Target, a TPM domain-containing protein from Leeuwenhoekiella (possibly a single domain of it): MPSGSPKASSVFPKQKGSVNDFENILSESEEEELTRKIQELESATSNQIAVVTLVSIKPYSTIESYAFDLANYWGVGMEEKDNGIVIALGKELKQIRIENSMGIQQGLTDSETKRIIEELMIPEFKQEKYYKGLLKGIEAISLQLK

Starting design, a 63-residue minibinder: KRPRFIRPEQARRLLAELRAAKAANGGRLSARDRRILTNLINFLAQQDISYTYDPDTGTEIPR

Predicted complex (target, then binder):
């Protein structure tokens, strides 16, 4: 049966892995290091992080709505645990969004996620240090979930 | 199958459904549904903290 609304395959990119740098703002070694950190968390706790950098959020008007639908389209996390996290960063958009699935909330509250974004990630992004901001975010999330 | 990421409105509807089911079943839920219920309550208590950063204006955009 055909999908209902605009075809998701034309709106959302195919997930490439744990780190999906479509804006091409990370070196290969930076992607590899972030991937290792994400996989270490998954091995230790089962929690899944997907990072995406965004060329476009069309036809959405906000990164919030785009990331929410992307997270569900990719199916980040395990259905029975609701343990997915999506970190969406738009360099040109100058926007960062973290979507936490509801099973994450007991180990990482929305208040803690806001603090991580504001205190650890955004200061690096303001200096155009995208890898460092993402690394700090992932490490802080990992510390809270272990 | 339900989505892995939900909004507060979806969470409130699911919470109401679980509470009605619990009431209809003598105050009992399966272990899975009790876990979901707890997660929903915790999720809704933390309301509207996710946001978008815009460095040009310094504006936080709560949910």
């Amino acid at each position: 049966m055909p999908s209902g609304s605009p075809k998701a395959s034309s709106v959302f990119p195919k997930q490439k892995g744990s780190v999906n740098d479509f804006e091409n703002i990370l070196s290969e070694s930076e992607e590899e290091e972030l991937t290792r950190k994400i996989q270490e968390l998954e091995s230790a706790t089962s929690n899944q992080i997907a990072v995406v950098t965004l060329v476009s959020i069309k036809p959405y008007s906000t990164i919030e709505s785009y990331a929410f639908d992307l997270a569900n389209y990719w199916g980040v996390g395990m259905e029975e645990k609701d343990n997915g996290i999506v970190i969406a960063l738009g360099k040109e958009l100058k926007q960062i969004r973290i979507e936490n699935s509801m099973g994450i909330q007991q180990g990482l509250t929305d208040s803690e996620t806001k603090r991580i974004i504001e205190e650890l990630m955004i200061p690096e992004f303001k200096q155009e240090k995208y890898y460092k901001g993402l690394l700090k975010g992932i490490e802080a999330i990992s510390l809270q979930l272990k | 199958k339900r989505p892995r990421f939900i909004r507060p409105e979806q969470a409130r509807r699911l919470l109401a459904e679980l509470r009605a089911a619990k009431a209809a079943n003598g105050g009992r839920l399966s272990a899975r549904d009790r876990r979901i219920l707890t997660n929903l309550i915790n999720f809704l208590a933390q309301q509207d903290i996710s946001y978008t950063y815009d460095p040009d204006t310094g504006t936080e955009i709560p949910r």

The site spans helices, strands and loops of the target. The binder's Lys1 and Arg2 form salt bridges with target Glu79 and Asp82, while its Phe5 settles among target residues including Phe68, Ala71 and Val76. The binder's second helix lies against target Met102, Gln105 and Gln106, and the loop after it reaches target Lys114 and Ile122. Every structure and outcome here is a computer prediction, with no laboratory measurement behind it.

Problem: What do K1H and R63H do at the two ends of the binder?

Solution: Computed binding is essentially unchanged, and neither replacement is kept. The binder's His1 still touches target Glu79, with a hydrogen bond in place of the salt bridge, so a full positive charge seems optional here. Binder position 63 has no lasting contact either way.

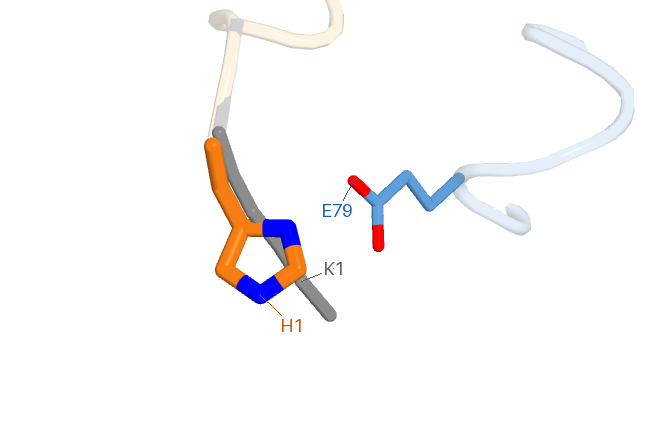
K1H beside target Glu79, with the old side chain in gray, the new one in orange and target residues in blue. Dashes in these pictures mark polar contacts in a single prediction; the text follows the consensus of the predictions, so the two can differ.

Problem: How does the design respond to D48E, D56Q and R63K?

Solution: It scores above the starting design and becomes the parent sequence. The binder's Gln56 hydrogen-bonds to target Tyr130, where Asp56 had no stable partner. Binder Glu48 stays clear of the target, and Lys63 only grazes target Glu64. The binder's unchanged Tyr51 also gains contacts with target Arg97, Asp110 and Thr113. Gln56 is a plausible contributor, but the three replacements arrive together.

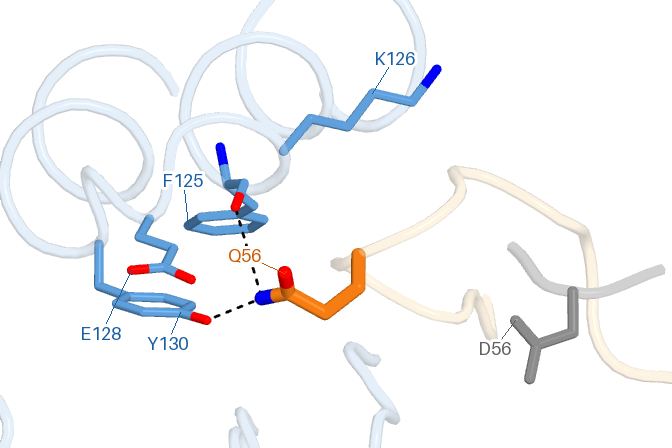
D56Q near target Phe125, Lys126, Glu128 and Tyr130, with the old binder laid onto the new pose.

Problem: What follows from Q46N and Y51L?

Solution: The calculation disfavors the pair, and both are dropped. The binder's Tyr51 lies against target Arg97, Asp110, Thr113 and Ile117 and hydrogen-bonds to Asp110, whereas Leu51 holds none of these. Binder position 46 moves its hydrogen bond from the backbone of target Asp110 to that of Gln105, and the whole binder shifts. Leucine may suit these partly polar surroundings poorly, though its effect is not isolated.

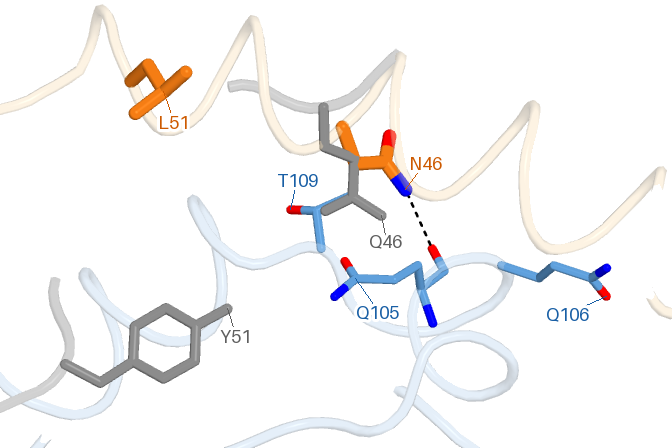
Y51L and Q46N with target Gln105, Gln106 and Thr109, the old binder laid onto the new pose.

Problem: What happens when P3T and P55E replace two prolines?

Solution: Computed binding goes down, so both prolines stay. The variant has no reliable placement on the target. In the parent sequence, Pro3 only brushes the target, but Pro55 nestles against target Leu89, Lys94, Gln95, Ile96 and Phe125. A charge in that largely nonpolar spot could be costly, as could the extra flexibility from losing either proline.

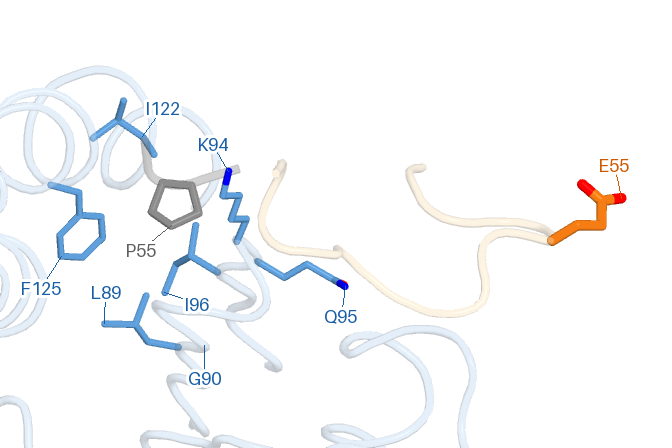
P55E among target residues including Leu89, Ile96 and Phe125, with the variant laid onto the earlier pose.

Problem: What does Q47V do alone?

Solution: It scores below the parent sequence and is set aside. The calculation can no longer place the binder with confidence. Since the binder's Gln47 has no persistent contact to lose, the contacts do not explain this.

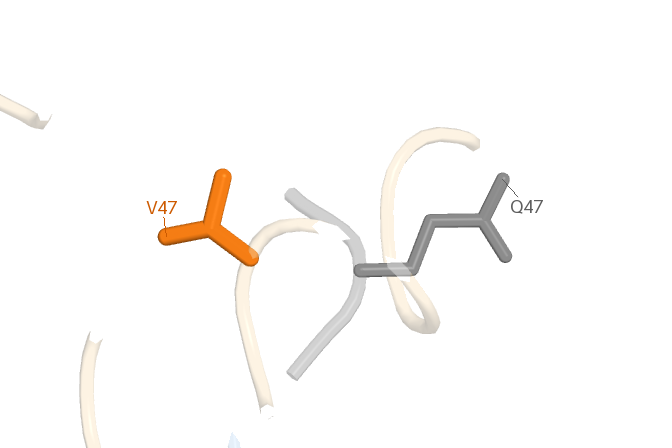
Q47V, with no target residue close enough to be drawn.

Problem: How do R4G, N42Q and D54K fare together?

Solution: Computed binding falls sharply, no dependable pose emerges, and none is kept. The binder's Arg4 normally lies along the target loop from Gly75 to Glu79, hydrogen-bonding to the backbone of Gly75 and Gly77. Glycine has no side chain to do this. Meanwhile, binder Asn42 loses the geometry of its hydrogen bond to target Gln106 if lengthened, or at least risks it, and D54K puts a positive charge beside target Lys94. Any of the three could contribute.

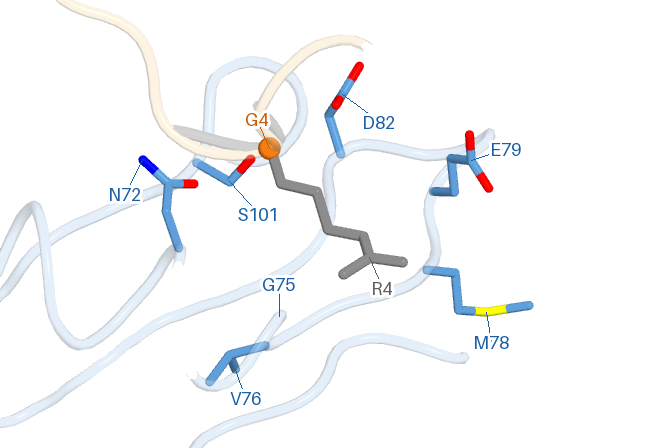
R4G near target Asn72, Gly75, Met78 and Glu79.

Problem: What is the effect of R7N with I61M?

Solution: This variant is disfavored by the calculation and discarded. The binder's Arg7 forms salt bridges with target Glu64 and Glu99, while the short, neutral Asn7 keeps only the contact with target Phe68. Binder position 61 moves from target Gln95 to Lys114 as the pose changes. The lost charge pairing is a likely cost, although I61M may share the blame.

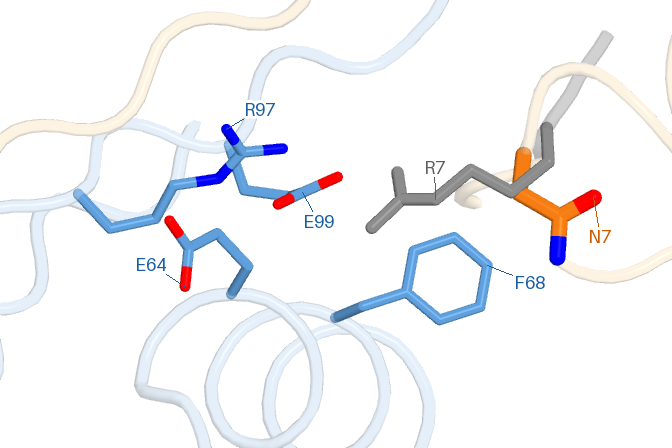
R7N with target Glu64, Phe68, Arg97 and Glu99.

Problem: What does N42V do in the binder's second helix?

Solution: Computed binding goes down, and Asn42 stays. Valine still touches target Gln106 but cannot make asparagine's hydrogen bond to it. The binder's Tyr51 also loses its contacts with target Arg97, Asp110 and Thr113, so the cost may extend beyond the replaced residue.

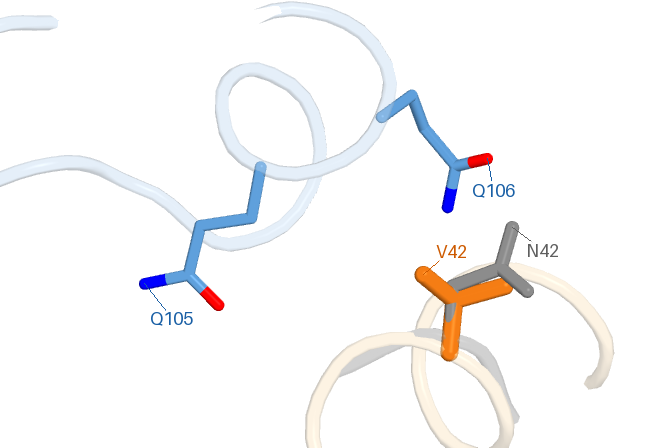
N42V beside target Gln105 and Gln106.

Problem: What comes of shrinking a large side chain with Y51S?

Solution: The calculation favors it, and Ser51 enters the parent sequence. Tyrosine's side-chain contacts give way to a hydrogen bond between the binder's backbone and that of target Ile98, which lies in a strand. Removing the ring probably lets the binder's loop approach closely enough to pair with that strand.

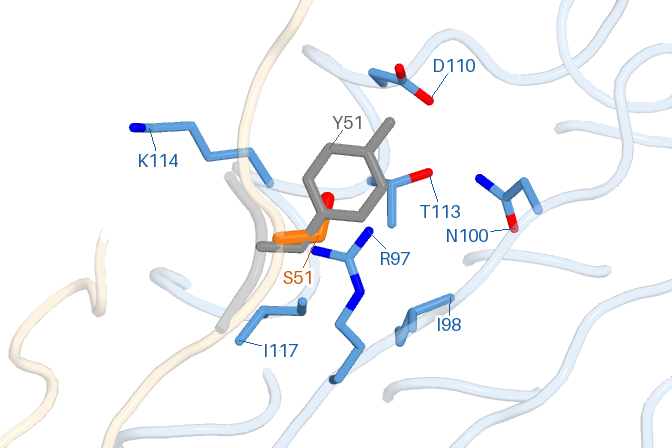
Y51S near target Arg97, Ile98, Asp110, Thr113 and Ile117.

Problem: How does N42V fare with Ser51 in place?

Solution: It now scores level with the parent sequence and is not adopted. In this background, the binder's Asn42 makes only glancing contact with target Gln106, while Val42 rests against target Gln105 and Gln106. With no hydrogen bond to sacrifice, the same replacement apparently costs little.

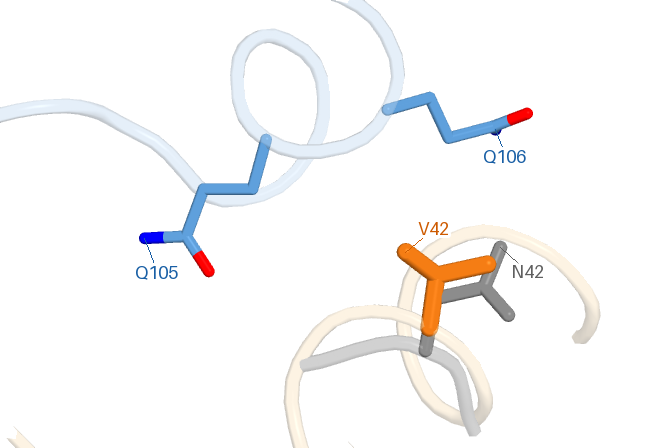
N42V in the Ser51 background, with target Gln105 and Gln106.

Problem: Where do Q10H, D54E and G58L take the design?

Solution: It scores far below the parent sequence, without a trustworthy pose, and all three are dropped. Beforehand, the binder's Gln10 just brushes target Phe68, Asp54 rests on target Lys94, and Gly58 skims target Ile122 and Lys126. Leucine might crowd the target or prevent a bend that glycine allows, but these light contacts cannot settle the cause.

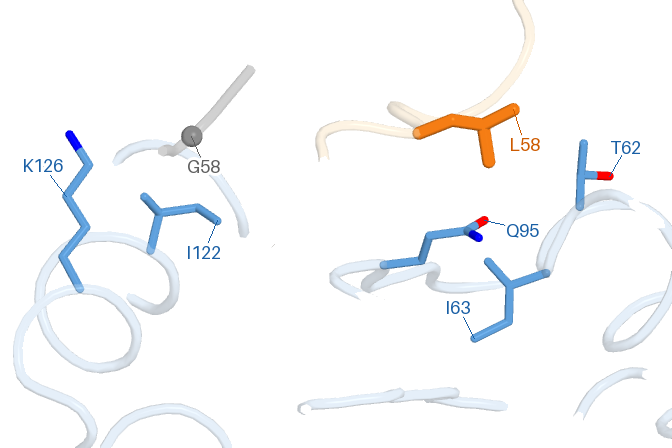
G58L near target Gln95, Ile122 and Lys126, with the variant laid onto the earlier pose.

Problem: What do F5M, R32N and Q46N do as a group?

Solution: Computed binding holds steady, and the parent sequence is retained. The binder's Met5 keeps much of phenylalanine's pocket, including target Phe68 and Ala71, but misses Val76, Gly84 and Ile85. Binder position 32 loses its salt bridge to target Glu79, and position 46 its hydrogen bond to target Gln105. A new salt bridge from binder Arg35 to target Asp82 may offset these losses.

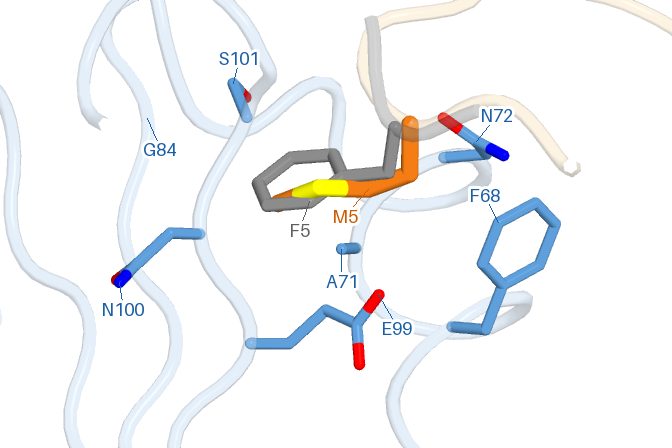
F5M among target Phe68, Ala71, Asn72, Gly84 and Glu99.

Problem: What happens when Q56E turns an amide into an acid?

Solution: Computed binding goes down, so Gln56 remains. The binder's Glu56 gains a salt bridge with target Lys94 but gives up hydrogen bonds to target Tyr130 and the backbone of Phe125. Glutamine can donate hydrogen bonds and charged glutamate cannot, which may also explain why the original Asp56 finds no partner.

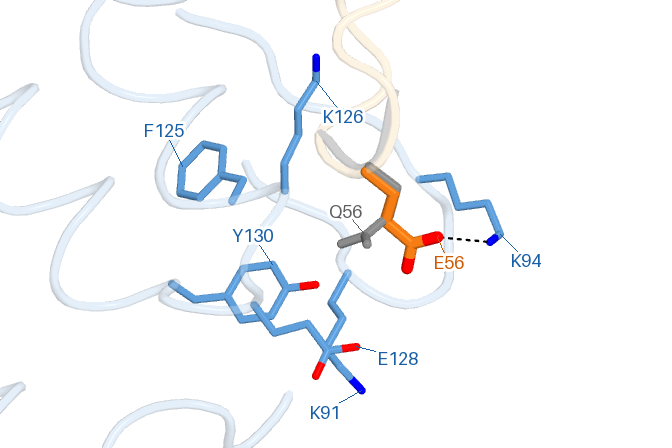
Q56E with target Lys94, Phe125 and Tyr130.

Problem: What results from combining Q47V and S51N?

Solution: The pair scores far above the parent sequence, and both are carried forward. The binder's Asn51 preserves the backbone pairing with target Ile98, adds hydrogen bonds to the backbone of target Asp110 and Lys114, and fits against target Thr113, Lys114 and Ile117. It thus links a target strand and helix. Elsewhere, binder Arg32 gains a salt bridge with target Glu80. Val47 makes no lasting contact and was disfavored alone in an earlier background, so Asn51 is the likelier source of the gain, though it is not tested separately.

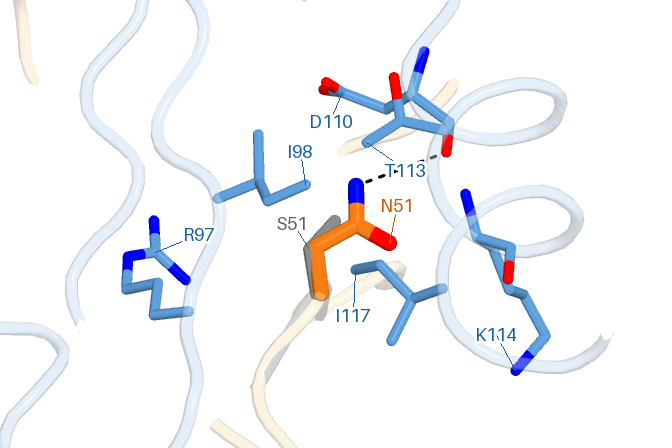
S51N with target Ile98, Asp110, Thr113, Lys114 and Ile117.

Problem: What does removing a hydroxyl with Y53F do?

Solution: Computed binding drops steeply, the pose becomes uncertain, and Tyr53 stays. This binder residue pairs its backbone with target Ile96, lies against target Ile117 and Ile122, and hydrogen-bonds to target Lys114 and Glu118. Phenylalanine retains the ring and backbone, so the hydroxyl's hydrogen bonds appear to be crucial.

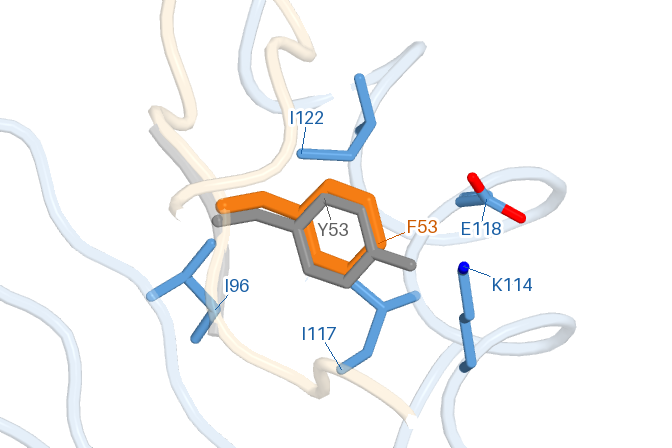
Y53F among target Ile96, Lys114, Ile117, Glu118 and Ile122.

Problem: How does the design respond to R4M, R7Q and F43N?

Solution: The calculation strongly disfavors them and finds no convincing pose, so none is kept. The replacements remove the binder's Arg4 side chain from the target's Gly75 to Glu79 loop, the Arg7 charge from beside target Glu64, and the Phe43 ring from target Met102. Their separate costs are unknown.

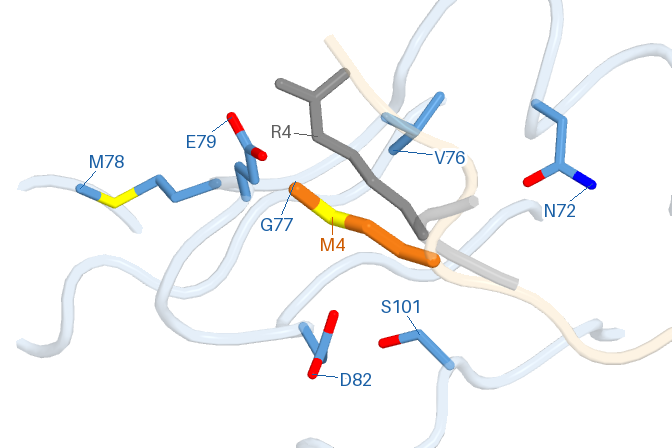
R4M near target Asn72, Gly77, Met78 and Glu79.

The best design overall comes from the Q47V and S51N step. It carries Q47V, D48E, Y51N, D56Q and R63K, scores far above the starting design, and has a confidently predicted interface.

Final design: KRPRFIRPEQARRLLAELRAAKAANGGRLSARDRRILTNLINFLAQVEISNTYDPQTGTEIPK

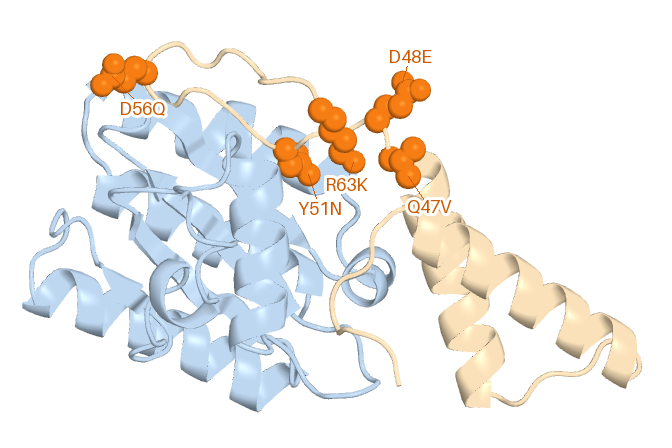
The final complex, with the target in pale blue, the binder in pale orange and side chains that differ from the start as orange spheres.

Against this target, the predictions favor a binder loop that pairs its backbone with target Ile96 and Ile98. Binder position 51 does best with a compact polar residue, particularly asparagine alongside Val47, and position 53 needs tyrosine's hydroxyl near target Lys114 and Glu118. At binder position 56, neutral glutamine is preferred to glutamate, although in the final model it only rests against target Lys94.

The predictions also favor keeping the binder's Arg4 and Arg7 facing the target's acidic patches, a large nonpolar side chain at position 5, Phe43 on target Met102, and Pro55 by target Phe125. The evidence for these comes from contacts and grouped replacements, so it is less direct. The changes to avoid are removing the Tyr53 hydroxyl, putting an acid at position 56 and, more tentatively, placing leucine at 51, stripping those arginines or disturbing Asp54, Pro55 and Gly58.